User: The target is a thioesterase domain-containing protein: MTITEQEVAEICVQTMLASDQAVRNLGLTVDQVAAGHVTVSMLVTENLLNGFGTCHGGYIFTLADCAFAFACNSRNQMTVGQHCSITYVNPARRNDRLTAVAKEISQQGRSGLYDVRISNQDGLIVAEFRGHSRIFGGQLASHVDWA
The starting nanobody, numbered sequentially, is: QVQLVESGGGSVQAGGSLRLSCAASGNVDDIVMMGWFRQAPGKEREGVAALLRLNGRTYYADSVKGRFTVSLDNAKNTVYLQMNSLKPEDTALYYCAARVAVYEDGLRFIDLELYWGQGTQVTVSA

Backbone model:
Amino acid sequence: MTITEQEVAEICVQTMLASDQAVRNLGLTVDQVAAGHVTVSMLVTENLLNGFGTCHGGYIFTLADCAFAFACNSRNQMTVGQHCSITYVNPARRNDRLTAVAKEISQQGRSGLYDVRISNQDGLIVAEFRGHSRIFGGQLASHVDWA
Amino acid sequence: QVQLVESGGGSVQAGGSLRLSCAASGNVDDIVMMGWFRQAPGKEREGVAALLRLNGRTYYADSVKGRFTVSLDNAKNTVYLQMNSLKPEDTALYYCAARVAVYEDGLRFIDLELYWGQGTQVTVSA
Repeated sequence: MTITEQEVAEICVQTMLASDQAVRNLGLTVDQVAAGHVTVSMLVTENLLNGFGTCHGGYIFTLADCAFAFACNSRNQMTVGQHCSITYVNPARRNDRLTAVAKEISQQGRSGLYDVRISNQDGLIVAEFRGHSRIFGGQLASHVDWA
Repeated sequence: QVQLVESGGGSVQAGGSLRLSCAASGNVDDIVMMGWFRQAPGKEREGVAALLRLNGRTYYADSVKGRFTVSLDNAKNTVYLQMNSLKPEDTALYYCAARVAVYEDGLRFIDLELYWGQGTQVTVSA
């Protein structure tokens, strides 16, 4: 069987998801996967709120970081984040559904740049995240075909 | 560890149908793909059909496309193979298989190890 770039991305993301307790514990959903482009969403439950009734920024960062990690590993090259920054633009509130869209901006050799925009169900921008990635090894997952 | 238990094999006349089932137990959250291989007498084991857990994307050997359908019940961790329009050439021992993520500590390297069931016999008479 010949595996396409799209299928490689799907296998890589599922492989990472299988081991990811943070994703499971937060109830994150992977909504869309393509090479260098991954969408992840999260429901803001009461457990995620700070004392002001807004979603704690650390959880918003975790959502963005997950989307970033999936995107930068989606071509089956083992990749880590080296530097990440986030700017919080608007608060997220209980029952908001936050969607993080990670996009590859640049891949220069082993160095990658990714933007993640986090928005709510109404399209309001909640945060902007930028990740700097580094490919450091070989394949993320071996034996990605069914043979 | 993952354990795979097949059922549903048997004998059928050419043109008939069978449905195989495979229940997974153990560390099932680590399963990335599930599916089926087969081995006919005197031949090497070959992939038949597989399904990716993330989105249900399916893969088929050319020899079974249009006749076989793989599906997954995530709630029961059970993969099925519906085999229609069976031919004598489909006679084989059918194995359930799973690609399971095995995390290497400290390096974030993940290997997709292949786990096997015991096999279930399918015999198609002319």

Model: All structures and binding effects here are predictions, not measurements, and may be mistaken.

User: Report the expected binding outcome of R99L relative to the starting design.

Model: Likely impaired. This CDR3 swap trades a positive charge for a shorter hydrophobic side chain. Neither design docks reliably, so contacts cannot explain the loss.

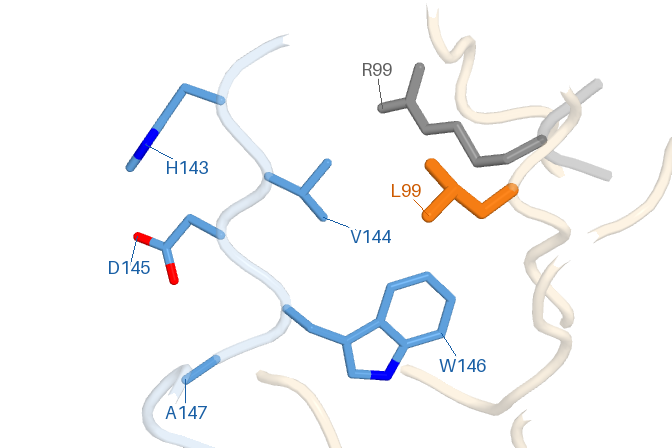
R99L, with the old side chain gray, the new one orange and target residues H143 to A147 blue. These views use one predicted model apiece and draw its polar contacts as dashes; only those that persist from model to model count as bonds in the text.

User: True or false: G35F/L54I/A97H would cost the binder some binding.

Model: True, predicted binding is lost. The swaps enlarge small residues in CDR1 and CDR3 and reshape a CDR2 leucine. With docking still uncertain, none can be singled out.

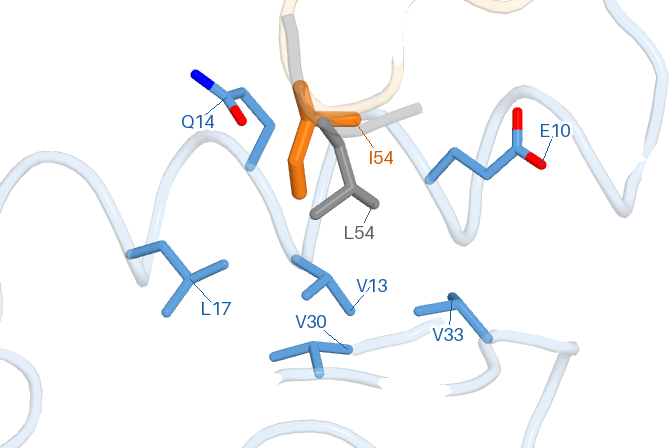
L54I beside target V13, Q14 and V33.

User: What happens to predicted affinity when R53H/L54M is introduced?

Model: It falls. CDR2 gives up an arginine and exchanges leucine for a more flexible methionine, but no dependable pose shows why that hurts.

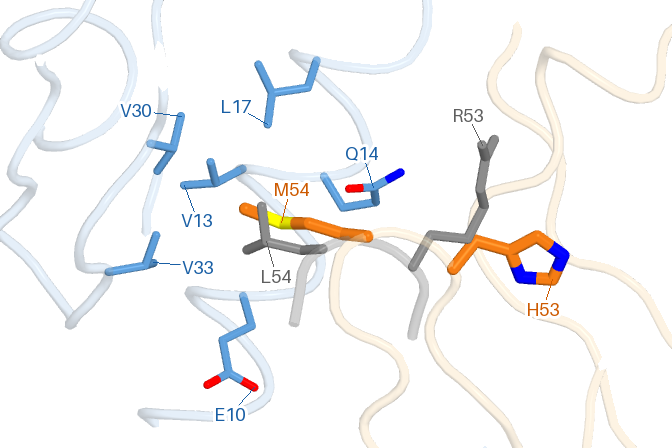
R53H/L54M near target E10, V13 and Q14.

User: Does the Y59K variant retain less predicted affinity than the starting design?

Model: No, it is expected to hold far more, and becomes the running best. A defined pose emerges, with CDR2's K59 resting against target M1 and E7, forming a salt bridge with E7 and hydrogen-bonding to the T2 backbone. A flexible chain may fit here better than an aromatic ring.

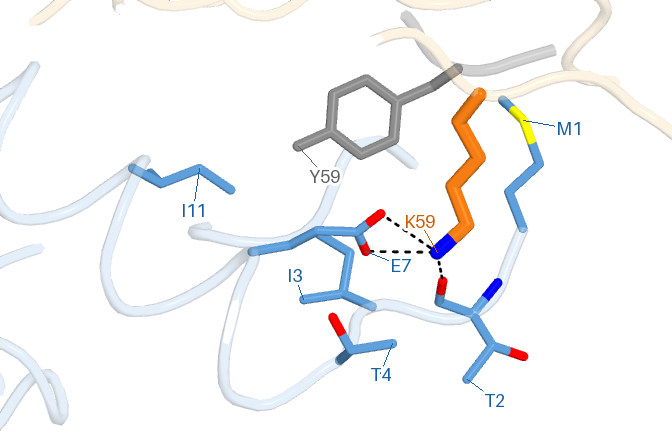
Y59K with target M1, T2 and E7.

User: Is K59M/D111N harmful or helpful?

Model: Helpful, by prediction, and both swaps carry forward. M59 keeps only the packing against target E7, so that salt bridge seems dispensable. In CDR3, N111 keeps the hydrogen bond to target S142 but drops the one to H143. The backbones of binder W36 and A49 gain bonds to target W146, and binder L54 reaches target V13. Either swap could be responsible.

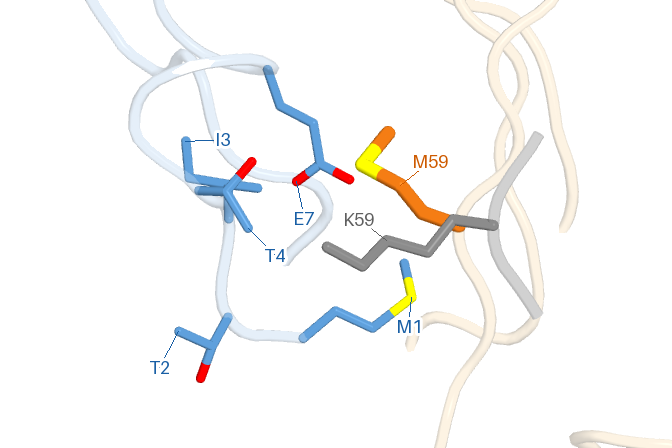
K59M next to target I3 and E7.

User: Report the expected binding outcome of G35V relative to the running best.

Model: Likely impaired. CDR1's G35 only grazes target W146, whereas valine presses against it. Despite new contacts elsewhere, binder W36, F37 and A49 all lose their hold on that tryptophan, suggesting glycine leaves room it needs.

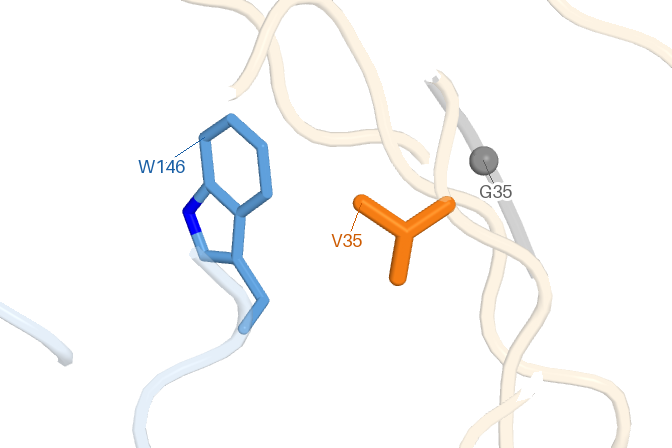
G35V beside target W146.

User: True or false: L54E/R99L would cost the binder some binding.

Model: True, the predicted loss is large, and the variant no longer docks convincingly. Binder L54 lies against target E10, V13, Q14, V30 and V33, an unpromising place for an acid. Leucine at binder 99 cannot reproduce arginine's salt bridge to target D145 or its bonds to the nearby backbone. Both swaps may contribute.

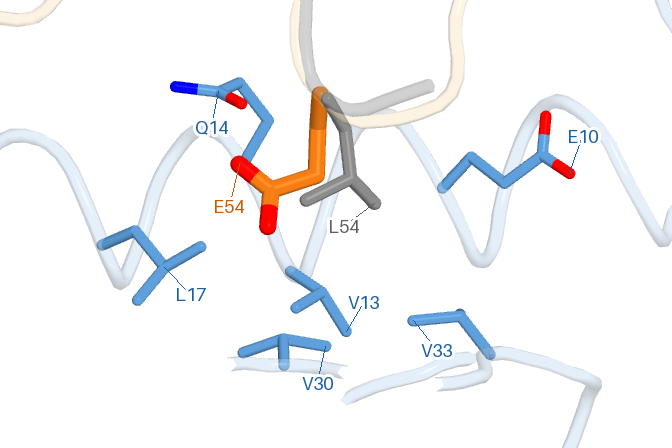
L54E laid onto the earlier pose, near target E10, V13 and V33.

User: What happens to predicted affinity with A50V/R99L/L112Y?

Model: It falls sharply, leaving no reliable pose. All three positions meet the target's C-terminal tail: binder A50 and R99 touch W146, and binder L112 lies against A141, H143 and V144. Added bulk and the missing arginine are both plausible causes.

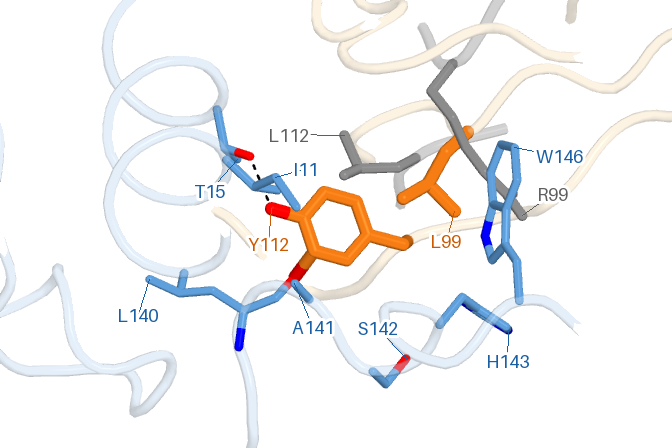
R99L/L112Y with target T15, A141, H143 and W146.

User: Does the G35D variant retain less predicted affinity than the running best?

Model: Yes, it is expected to retain far less. Aspartate adds a hydrogen bond to target W146, but binder M33, W36 and F37 lose their contacts with it. As with valine, a side chain seems to intrude, and burying a charge may add to the cost.

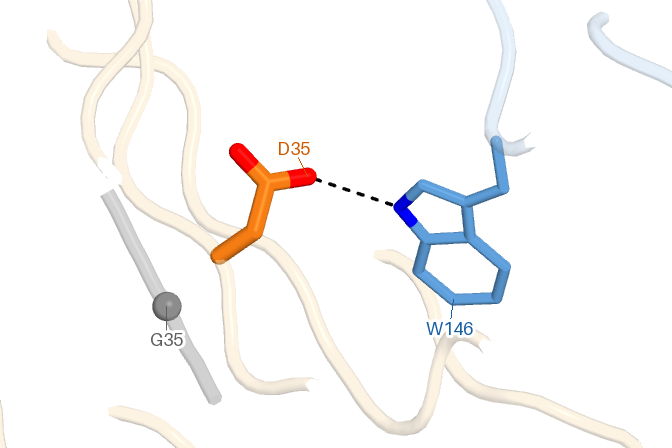
G35D next to target W146.

User: Is N111T harmful or helpful?

Model: Helpful, the prediction suggests, so it joins the running best. Threonine keeps the hydrogen bond to target S142, while binder I110 gains packing against target A141 and binder L112 pairs backbone to backbone with S142. A beta-branched residue may steady this stretch as an extended strand.

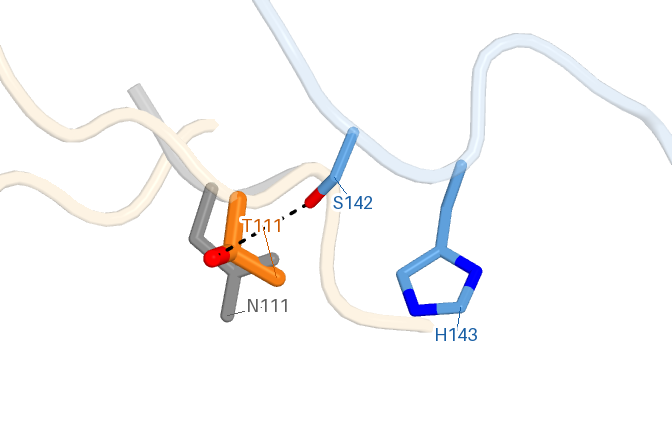
N111T beside target S142 and H143.

User: Report the expected binding outcome of L54R/R57K/L107E.

Model: Likely much impaired. Binder R54 gains a salt bridge to target E10 but gives up leucine's packing against V13 and V33. Binder 57 loses its own bridge to E10, and binder R99 its bridge to target D145. CDR3 position 107 makes no lasting contact either way, so the CDR2 swaps are the likelier causes.

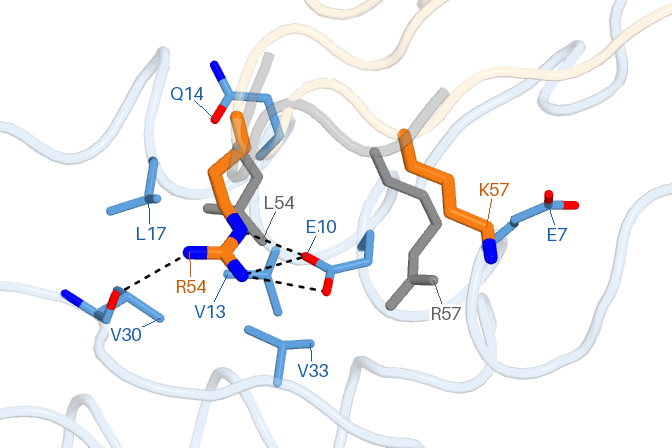
L54R/R57K near target E7, E10, Q14 and V30.

User: True or false: D29S/N55D/L112D would cost the binder some binding.

Model: True, much predicted binding is lost, along with any clear pose. Binder D29 only skims the target, but N55D puts an acid beside target E10, its former hydrogen-bond partner. L112D puts another where leucine nestles among target T15, A141, H143 and V144. Repulsion and lost packing could both matter.

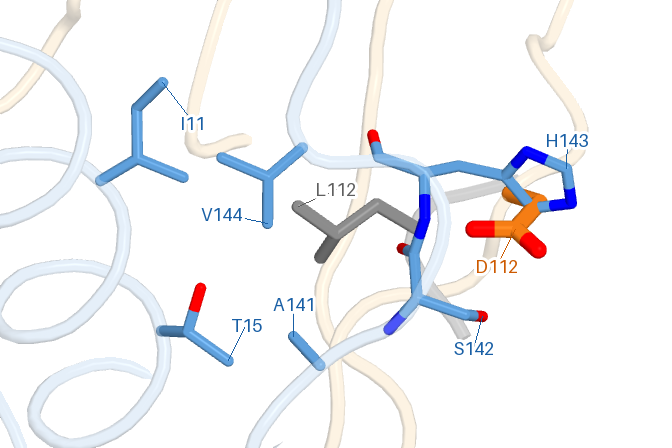
L112D laid onto the earlier pose, with target T15, A141 and V144.

User: What happens to predicted affinity when R57K is introduced alone?

Model: It falls. Lysine keeps both the packing against target E7 and the salt bridge to E10, so direct contacts do not explain it. Binder R53, M59 and I110 each lose a contact, hinting that arginine's shape supports the wider fit.

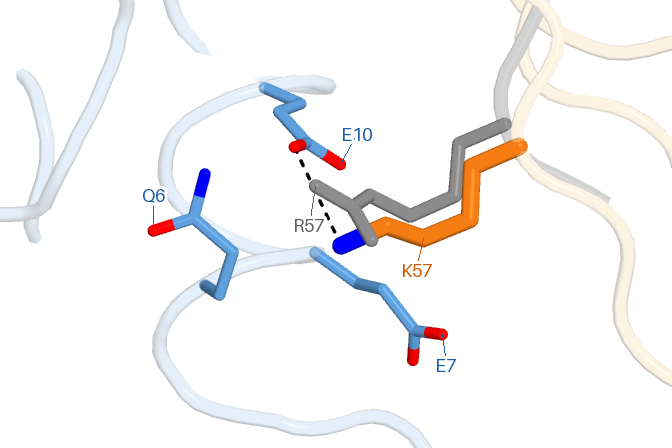
R57K with target Q6, E7 and E10.

User: Does the D30M/M34L/N55T variant retain less predicted affinity than the running best?

Model: No, it is modelled to hold more, and all three swaps are kept. In CDR1, M30 settles against target A18 and S19, where aspartate only brushes A18, while position 34 stays marginal to target W146. In CDR2, T55 preserves the hydrogen bond to target E10 and adds packing. The extra contact may explain the gain, though no swap is isolated.

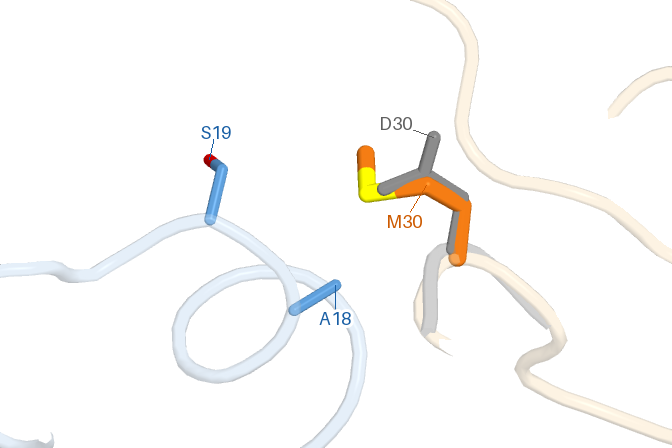
D30M beside target A18 and S19.

User: Is A98W/F109V/I110N harmful or helpful?

Model: Very harmful, by prediction. CDR3 positions 98 and 109 hardly meet the target before or after. N110, however, loses isoleucine's packing against target T15 and A141 and its backbone pairing with L140 and S142, and binder R99 loses its bonds to target D145 and A147. This points toward I110N without clearing the other swaps.

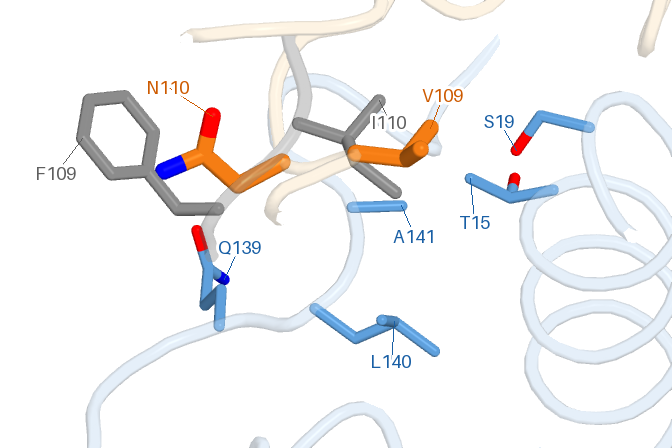
F109V/I110N near target T15, L140 and A141.

User: Report the expected binding outcome of R53S/L54Y/Y103M.

Model: Likely severely impaired. Binder S53 trades packing for a hydrogen bond at target Q14, and Y54 shifts from target E10, V13 and V33 toward L17 and V30. In CDR3, M103 loses tyrosine's hydrogen bonds to target S19 and the T15 backbone. Binder V32 and L52 also shed contacts, suggesting a looser fit along the target helix.

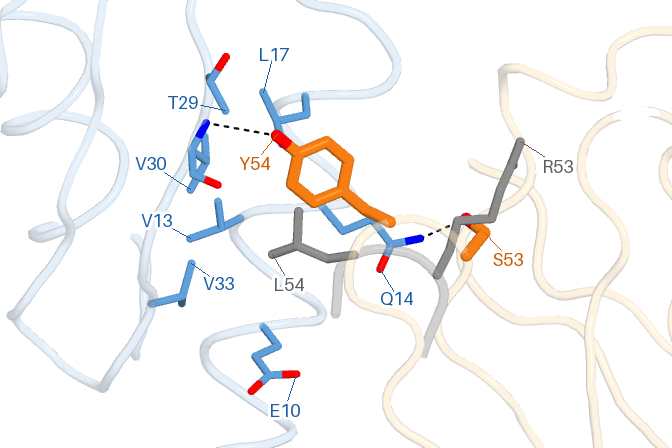
R53S/L54Y with target Q14, L17 and V30.

User: True or false: R108K would cost the binder some binding.

Model: False; predicted binding stays about the same. This CDR3 swap keeps the charge and turns a glancing touch on target M78 into packing, with no evident benefit, so it is not kept.

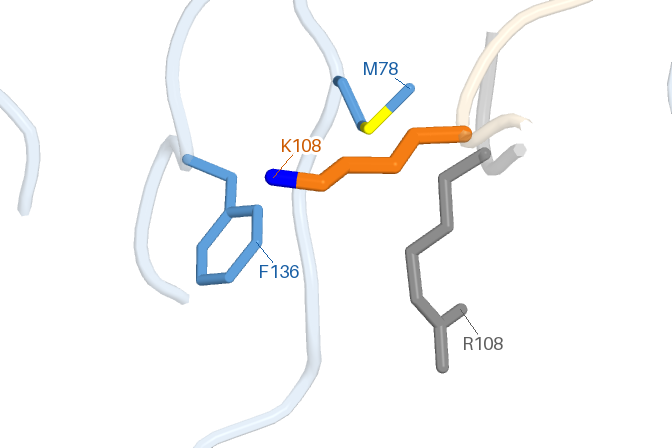
R108K near target M78 and F136.

User: Which design is best overall?

Model: The one carrying D30M/M34L/N55T/Y59M/D111T, which has a confidently modelled interface and is predicted to bind far better than the start: QVQLVESGGGSVQAGGSLRLSCAASGNVDMIVMLGWFRQAPGKEREGVAALLRLTGRTMYADSVKGRFTVSLDNAKNTVYLQMNSLKPEDTALYYCAARVAVYEDGLRFITLELYWGQGTQVTVSA

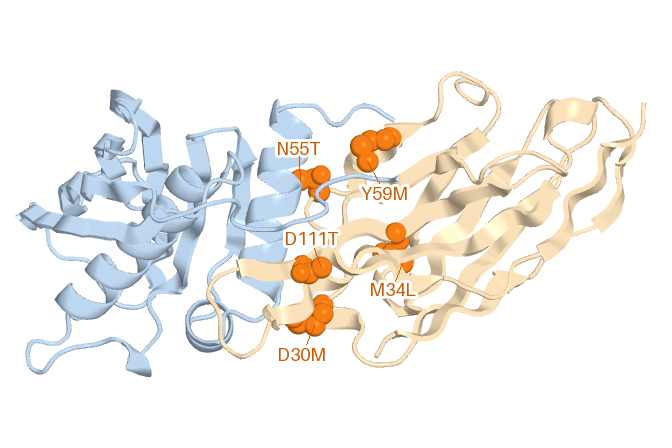
The final complex, with the target pale blue, the binder pale orange and side chains that differ from the start as orange spheres.

User: What does this target want from a binder?

Model: The predictions favor gripping both its N-terminal helix and its C-terminal tail. Along the helix, they favor hydrophobic packing from binder M30, V32, L52, L54 and M59, hydrogen bonds from Y103, and T55 and R57 facing target E10.

At the tail, they favor binder I110 and L112 for packing and backbone pairing, with threonine between them, and R99 bridging to target D145. Target W146 is best enclosed by binder M33, F37, A50, A97 and L114, with G35 leaving it room.

They disfavor valine or aspartate at binder 35, lysine at 57, tyrosine at 59 and leucine at 99. Less certainly, since these swaps come in groups, they also disfavor charged or aromatic residues at 54, an acid at 55 and polar replacements at 110 or 112.